How can a small protein grip a surface where greasy side chains lie among charged ones and exposed backbone? This site on the HTH-type transcriptional repressor yvoA, from Oscillospiraceae, poses that problem: covering its nonpolar patches risks burying polar neighbours without a partner.

Target sequence: MHWSFSPDIPIYIQIIEQLEQMIVSGMLSPGDRLLSVREFAAEAGVNPNTMQKALTELEKKGVVSSQRTLGRFVTDDPMKLSELREEMAQKEITSFLGAMKRLGYTRSEVVALLNENKDAALRQTEKGADL

Starting binder: MPKLKLVKIIKEGEYTYRVYQDRFGRVIFYTTAKDPDKPGAYAEYAGGKWKVWLRYQRYDRIRIVGEKYTKKEKKLRKKFKKKLKKIYKEVFLQ

Here is the predicted structure of the unmutated complex.
Amino acid sequence: MHWSFSPDIPIYIQIIEQLEQMIVSGMLSPGDRLLSVREFAAEAGVNPNTMQKALTELEKKGVVSSQRTLGRFVTDDPMKLSELREEMAQKEITSFLGAMKRLGYTRSEVVALLNENKDAALRQTEKGADL
Amino acid sequence: MPKLKLVKIIKEGEYTYRVYQDRFGRVIFYTTAKDPDKPGAYAEYAGGKWKVWLRYQRYDRIRIVGEKYTKKEKKLRKKFKKKLKKIYKEVFLQ
Repeated sequence: MHWSFSPDIPIYIQIIEQLEQMIVSGMLSPGDRLLSVREFAAEAGVNPNTMQKALTELEKKGVVSSQRTLGRFVTDDPMKLSELREEMAQKEITSFLGAMKRLGYTRSEVVALLNENKDAALRQTEKGADL
Repeated sequence: MPKLKLVKIIKEGEYTYRVYQDRFGRVIFYTTAKDPDKPGAYAEYAGGKWKVWLRYQRYDRIRIVGEKYTKKEKKLRKKFKKKLKKIYKEVFLQ
């Protein structure tokens, strides 16, 4: 697993987001048993208490489930996984629109740009490279 | 919120196949086995691509994240994929 942390955001929030990305992508398979808190913390290079906090929040969301004595598992509930995927997509949309607004674009201009560049995501998303 | 809808339940021998679809046409397959010693499957079809995972029903056979599939498991996963492609065609294509 690959971890990448910015100093600008609480580490446990970044852990939550990165684990959610791994789950939605299938890097962490539905129904599989997760590493222990200590194993995850060691792999990520973070304090075990910080990892515990992140895993507890994922458990509250139902993205991770606890089984007595067996540990924590990636949910295999199709409804939860679908909900998570759409939630993450909405966050990306909101962030993108916020960035476009800061550049001075209206919503209709953003839609026009997206229609003009409908293949952009397939081209490795290089800025200006596809001219 | 996403509206994942149960489209069909197919019971065929050992397996029950539950077929779901979201509002974008992504299809999810949740497959269970009657025998708790046999795995089922979780699968997704979207954008022309299949993703298939085995689902173990016994706690002493639960896979740990990062474990590689054995040759037996890879063959079983391929068998599920082949069956689920057939079900997809029956449910969504005529």

Every structure and effect described here comes from computational prediction of the interface, not from measurement. Each variant is made from the running best, initially the starting binder, and its mutations carry forward only if it does better. Numbered residues belong to the binder unless marked as the target's.

## Variant 1

Is L4->E with I62->V affinity-enhancing, affinity-reducing or neutral?

It is predicted to be affinity-reducing. Strand residue L4 rests against target P78, M79 and S82; glutamate gains a hydrogen bond to that serine but loses the proline. In the loop, V62 keeps isoleucine's contacts with target R33 and F73. Charge beside a nonpolar patch may be the cost, though neither mutation is isolated.

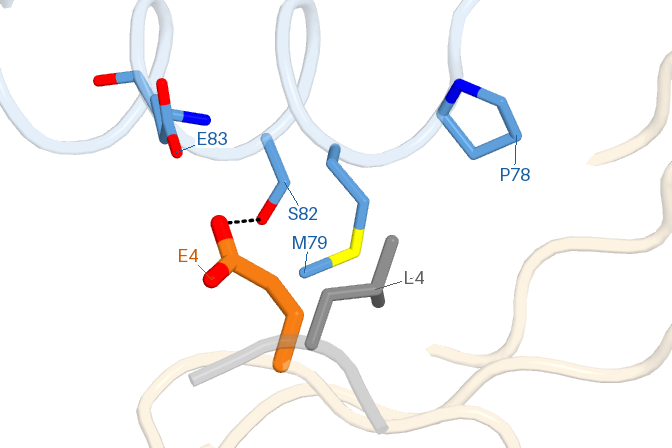
L4->E beside target P78, M79 and S82, with the old side chain gray, the new one orange and target residues blue. Each close-up shows one of several predicted models, with close polar atoms joined by dashes; the text follows the consensus of the predictions, so the two can differ.

## Variant 2

Would R26->D with E44->D mature affinity?

No, predicted affinity erodes sharply. Beforehand, these strand residues both meet target R85, R26 lying against it and E44 forming a salt bridge. The variant cannot be placed reliably, so aspartate's shorter reach is only a possible explanation.

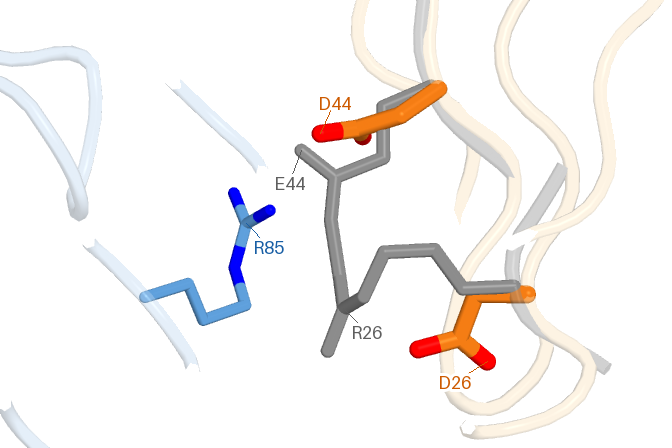
R26->D and E44->D near target R85, overlaid on the earlier pose.

## Variant 3

How does P2->K with R63->K compare with the running best?

It probably underperforms by a wide margin. Loop residue P2 originally touches target E86, while R63 pairs its backbone with that of target R33. No trustworthy arrangement emerges, and since lysine could make the same backbone bond, the contacts leave the loss unexplained.

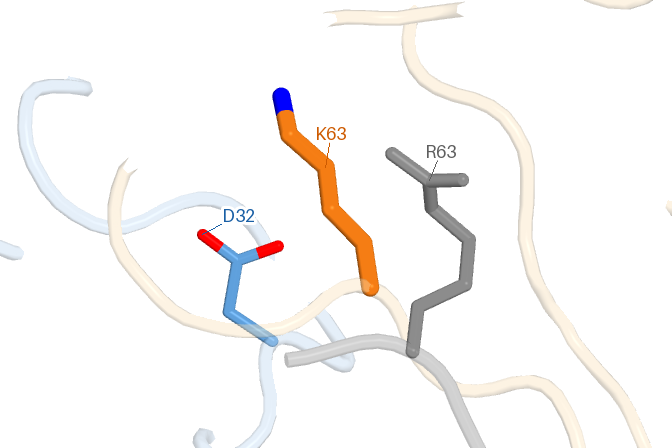
R63->K near target D32.

## Variant 4

Briefly, what do R26->K and I62->L do to binding?

They greatly impair predicted binding. R26 originally lies against target R85, and I62 against target R33 and F73. Both mutations preserve chemical class, yet the docking becomes uncertain; side-chain shape may matter at either position.

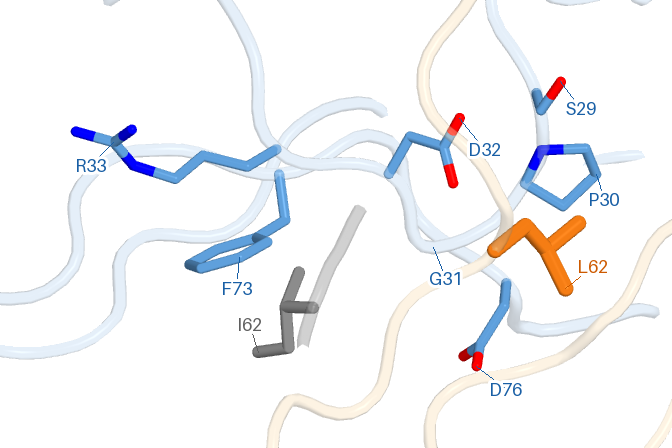
I62->L near target R33 and F73, overlaid on the earlier pose.

## Variant 5

Does E44->R with I62->L enhance affinity, reduce it or leave it alone?

It reduces computed affinity. R44 reaches target L131, but replaces the salt bridge to target R85 with a like-charge encounter. L62 keeps target F73 and loses target R33. Repulsion and thinner packing could both contribute.

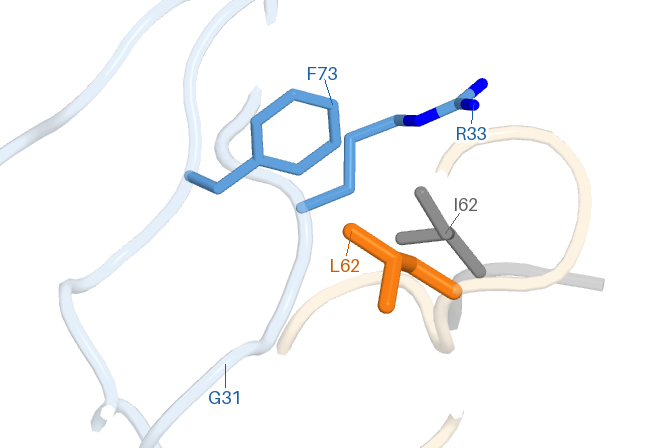
I62->L beside target G31, R33 and F73.

## Variant 6

Would Y30->D with R55->Y count as affinity-maturing?

No, modelled affinity falls steeply. In the running best's strands, Y30 covers target D76 and P78, and R55 forms a salt bridge with that aspartate. The variant has no dependable placement, but adding an acid near target D76 while removing its positive partner is plausibly unfavorable.

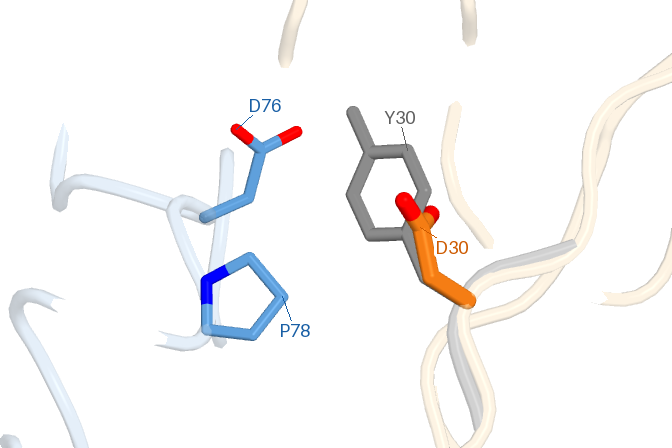
Y30->D near target D76 and P78, overlaid on the earlier pose.

## Variant 7

How does M1->Q with D22->G fare against the running best?

It probably fares far worse, and its position on the target is unresolved. Neither loop residue M1 nor strand residue D22 consistently touches the target, so contacts offer no explanation. Glycine might destabilize the strand.

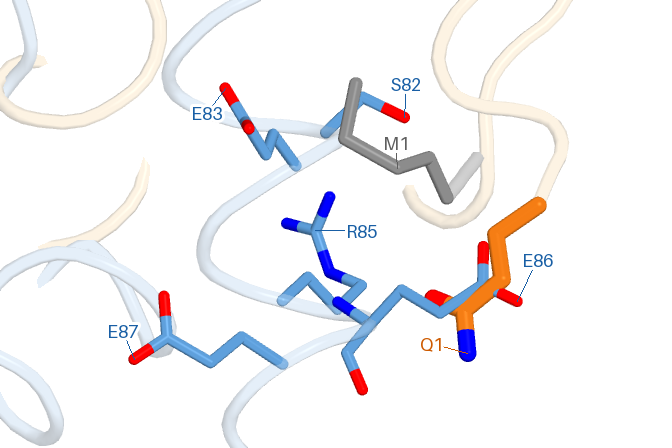
M1->Q near target S82, R85 and E86, overlaid on the earlier pose.

## Variant 8

In short, how do P2->G and L4->A affect binding?

Essentially no effect is predicted. G2 only grazes target E86, where proline rested. A4 gives up leucine's packing, but its backbone hydrogen-bonds to target S82, which may compensate. Neither mutation is kept.

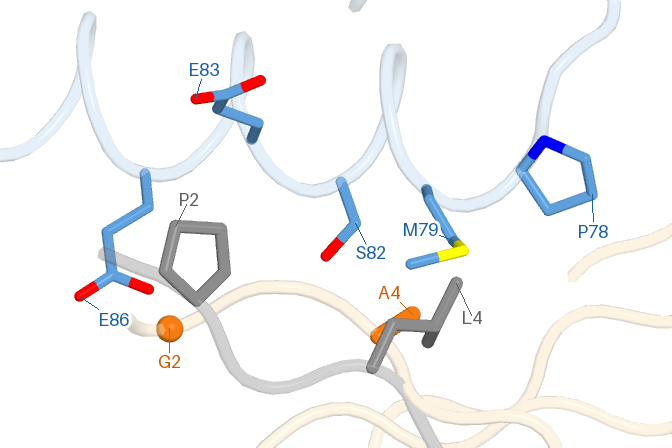
P2->G and L4->A beside target P78, M79, S82 and E86.

## Variant 9

Is P2->E with L4->A enhancing, reducing or neutral for affinity?

It is expected to reduce affinity. E2 merely brushes target E86, and A4 skims target M79 and S82. Only position 2 differs from the previous variant, so glutamate serves less well than glycine here, perhaps because two acids repel.

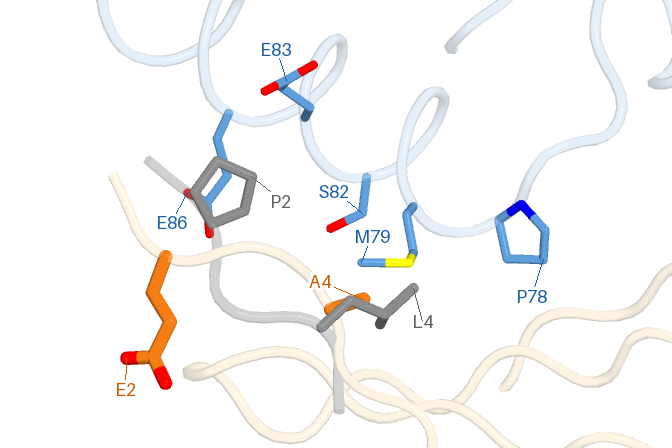
P2->E and L4->A beside target M79, S82 and E86.

## Variant 10

Would V65->I with G66->R be an affinity-maturing change?

Yes, it matures predicted affinity, and both loop mutations enter the running best. I65 retains valine's backbone bond to target R33 and its contacts with target L28 and L34, while also reaching target L35 and F40. Where glycine had no stable contact, R66 meets target M1 and forms a salt bridge with target E43. Fuller hydrophobic packing and charge pairing may both help.

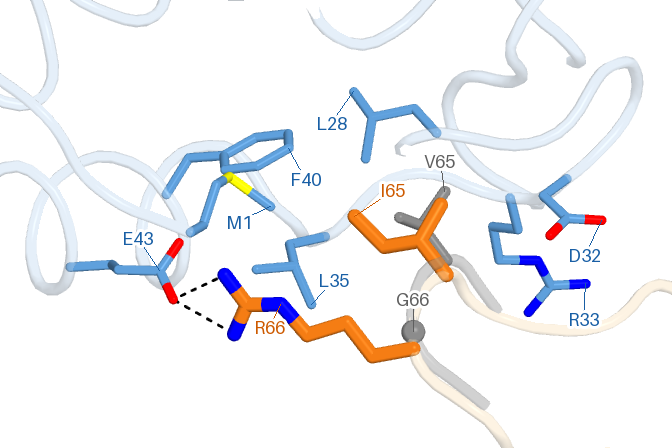
V65->I and G66->R among target M1, L28, L35, F40 and E43.

## Variant 11

How does K3->E with R63->I measure up to the running best?

It probably falls far short. In the running best, loop residues K3 and R63 form salt bridges with target E86 and D32, respectively. Neither replacement holds a contact, and the binder shifts, suggesting that one or both charge pairs help position it.

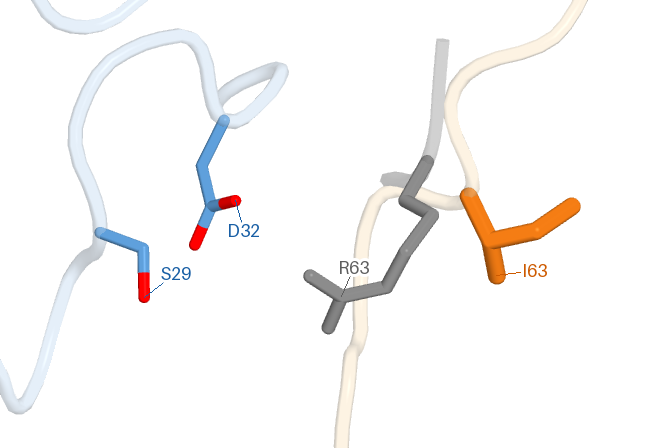
R63->I near target S29 and D32.

## Variant 12

Briefly, what happens to binding with K3->M and F24->E?

It is predicted to suffer badly, with no credible docking. Methionine cannot reproduce K3's salt bridge to target E86. Loop residue F24 has no lasting target contact, so any cost of changing it is unexplained.

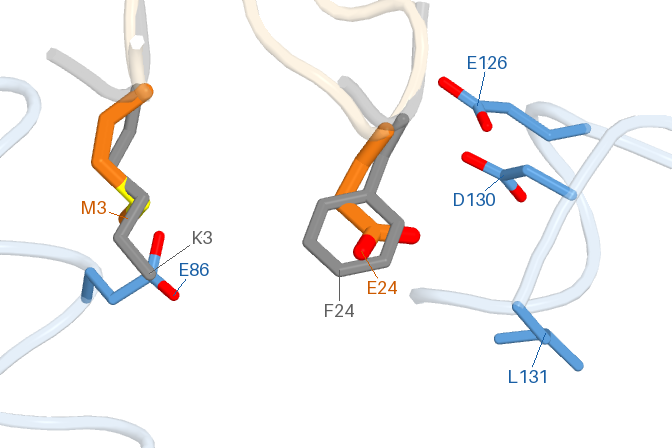
K3->M and F24->E with target E86, E126, D130 and L131, overlaid on the earlier pose.

## Variant 13

Should R23->A with K51->L be classed as affinity-enhancing, affinity-reducing or neutral?

It is computed to be strongly affinity-reducing. The new side chains cannot supply loop residue R23's salt bridge to target E86 or strand residue K51's hydrogen bond to the backbone of target S25. Either loss could matter, though the new geometry is uncertain.

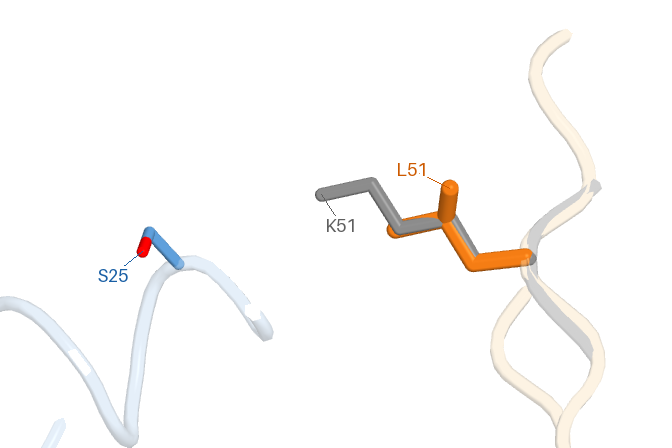
K51->L near target S25, overlaid on the earlier pose.

## Variant 14

Do I62->Q and I64->S mature affinity?

Yes, modelled affinity rises, and both join the running best. Q62 stays against target F73 while trading target D32 for G31; S64 retains little of isoleucine's contact with target R33. Nearby, D60 replaces Y59 against target L70. Polar side chains may suit this partly charged surface, but the contacts do not clearly explain the gain.

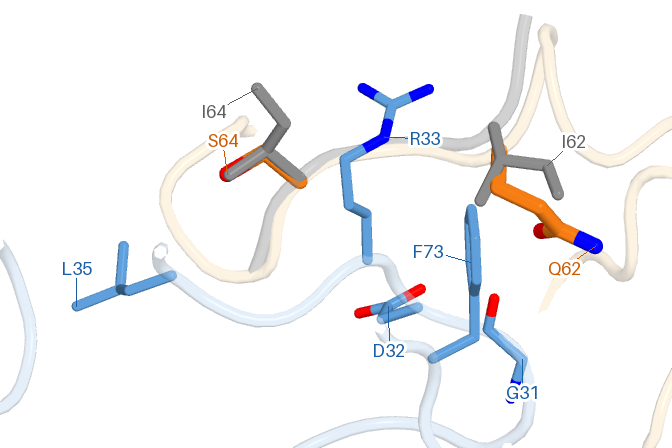
I62->Q and I64->S beside target G31, D32, R33 and F73.

## Variant 15

Where does Y30->H with Q57->E stand relative to the running best?

It probably matches it, and is not kept. H30 preserves packing against target P78 but loses tyrosine's hydrogen bond to target D76. Loop position 57 makes no persistent contact either way. A ring against the proline may be enough.

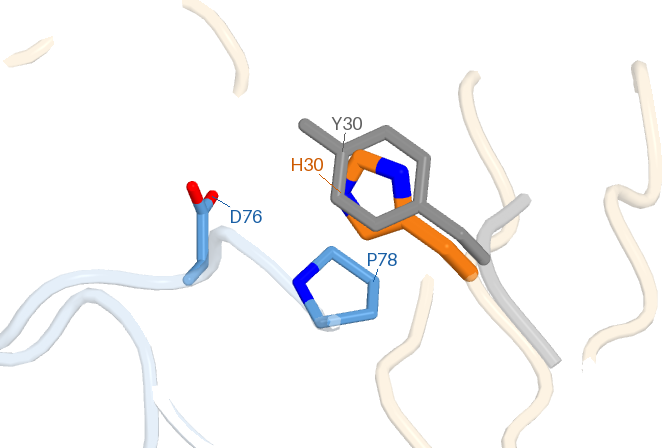
Y30->H beside target D76 and P78.

## Variant 16

In brief, what do K3->R and Y42->K mean for binding?

They are expected to impair it severely, and the binder's placement becomes unreliable. Arginine keeps the charge that pairs K3 with target E86. Strand residue Y42 spans target P30, P78 and L81, a nonpolar patch ill suited to lysine, making it the likelier, though unproven, source of the loss.

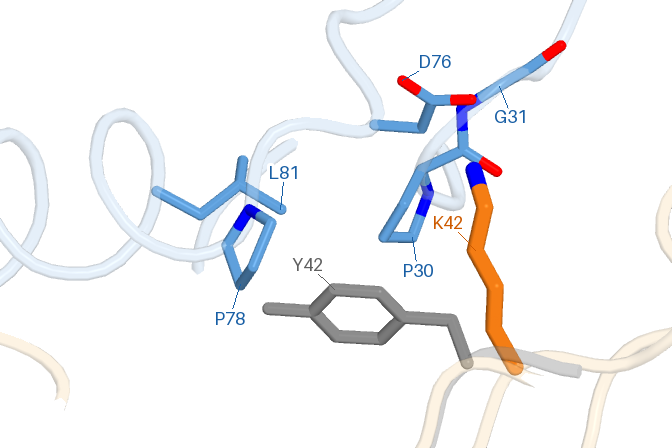
Y42->K near target P30, P78 and L81, overlaid on the earlier pose.

## Variant 17

Is Q62->S with I65->A affinity-enhancing, affinity-reducing or neutral?

It is predicted to reduce affinity greatly. A65 loses isoleucine's hydrophobic contacts and the backbone bond to target R33. The binder shifts, and S62 hydrogen-bonds to target D76 instead of lying against target G31 and F73. Alanine is plausibly too small to anchor the loop, although serine may share the blame.

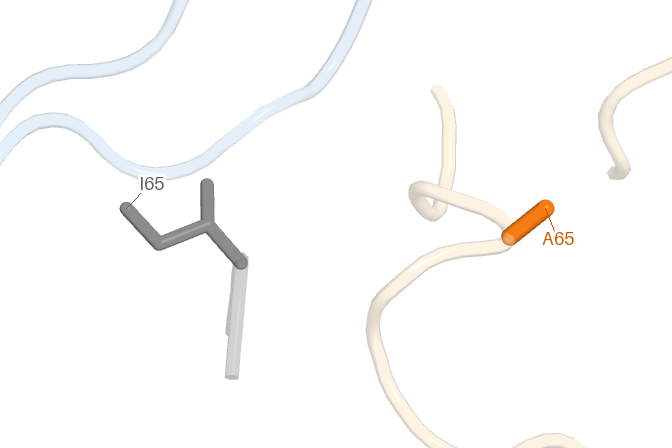
I65->A, with the old binder overlaid on the new pose and no target residue close enough to draw.

## What the target wants

The overall best is variant 14, carrying V65->I, G66->R, I62->Q and I64->S. It is predicted to bind far better than the starting binder, with a confidently modelled interface.

Final binder: MPKLKLVKIIKEGEYTYRVYQDRFGRVIFYTTAKDPDKPGAYAEYAGGKWKVWLRYQRYDRQRSIREKYTKKEKKLRKKFKKKLKKIYKEVFLQ

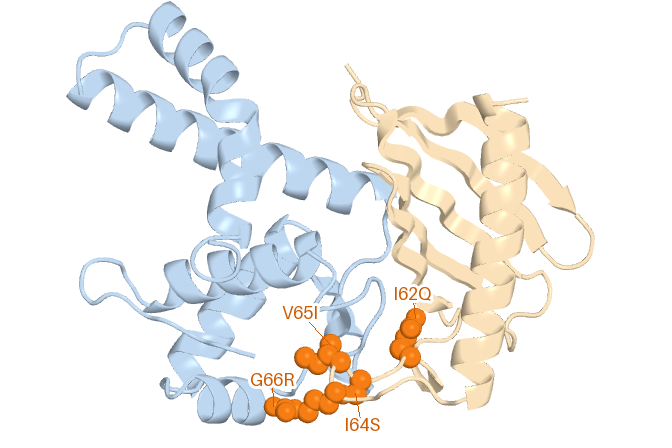
The final complex, with the target pale blue, the binder pale orange and side chains changed from the start as orange spheres.

The predictions favor two nonpolar anchors. On the strands, L4, Y20, I28, Y30 and Y42 gather around target P78, with W53 covering target P30; histidine appears tolerable at position 30. In the loop, a bulky hydrophobic residue at 65 meets target L28, L34, L35 and F40, while the backbone at 63 and 65 pairs with target R33. Polar residues at 62 and 64 are favored as a pair.

Around these anchors, the predictions favor complementary charges: K3, R55, R63 and R66 facing target E86, D76, D32 and E43, respectively, and E44 facing target R85. K51 supplies a hydrogen bond to the backbone of target S25. Because the mutations come in pairs, individual lessons remain tentative, but the predictions argue against breaking these polar pairings, placing acids beside target acids, putting charge on the proline patch or shrinking position 65 to alanine.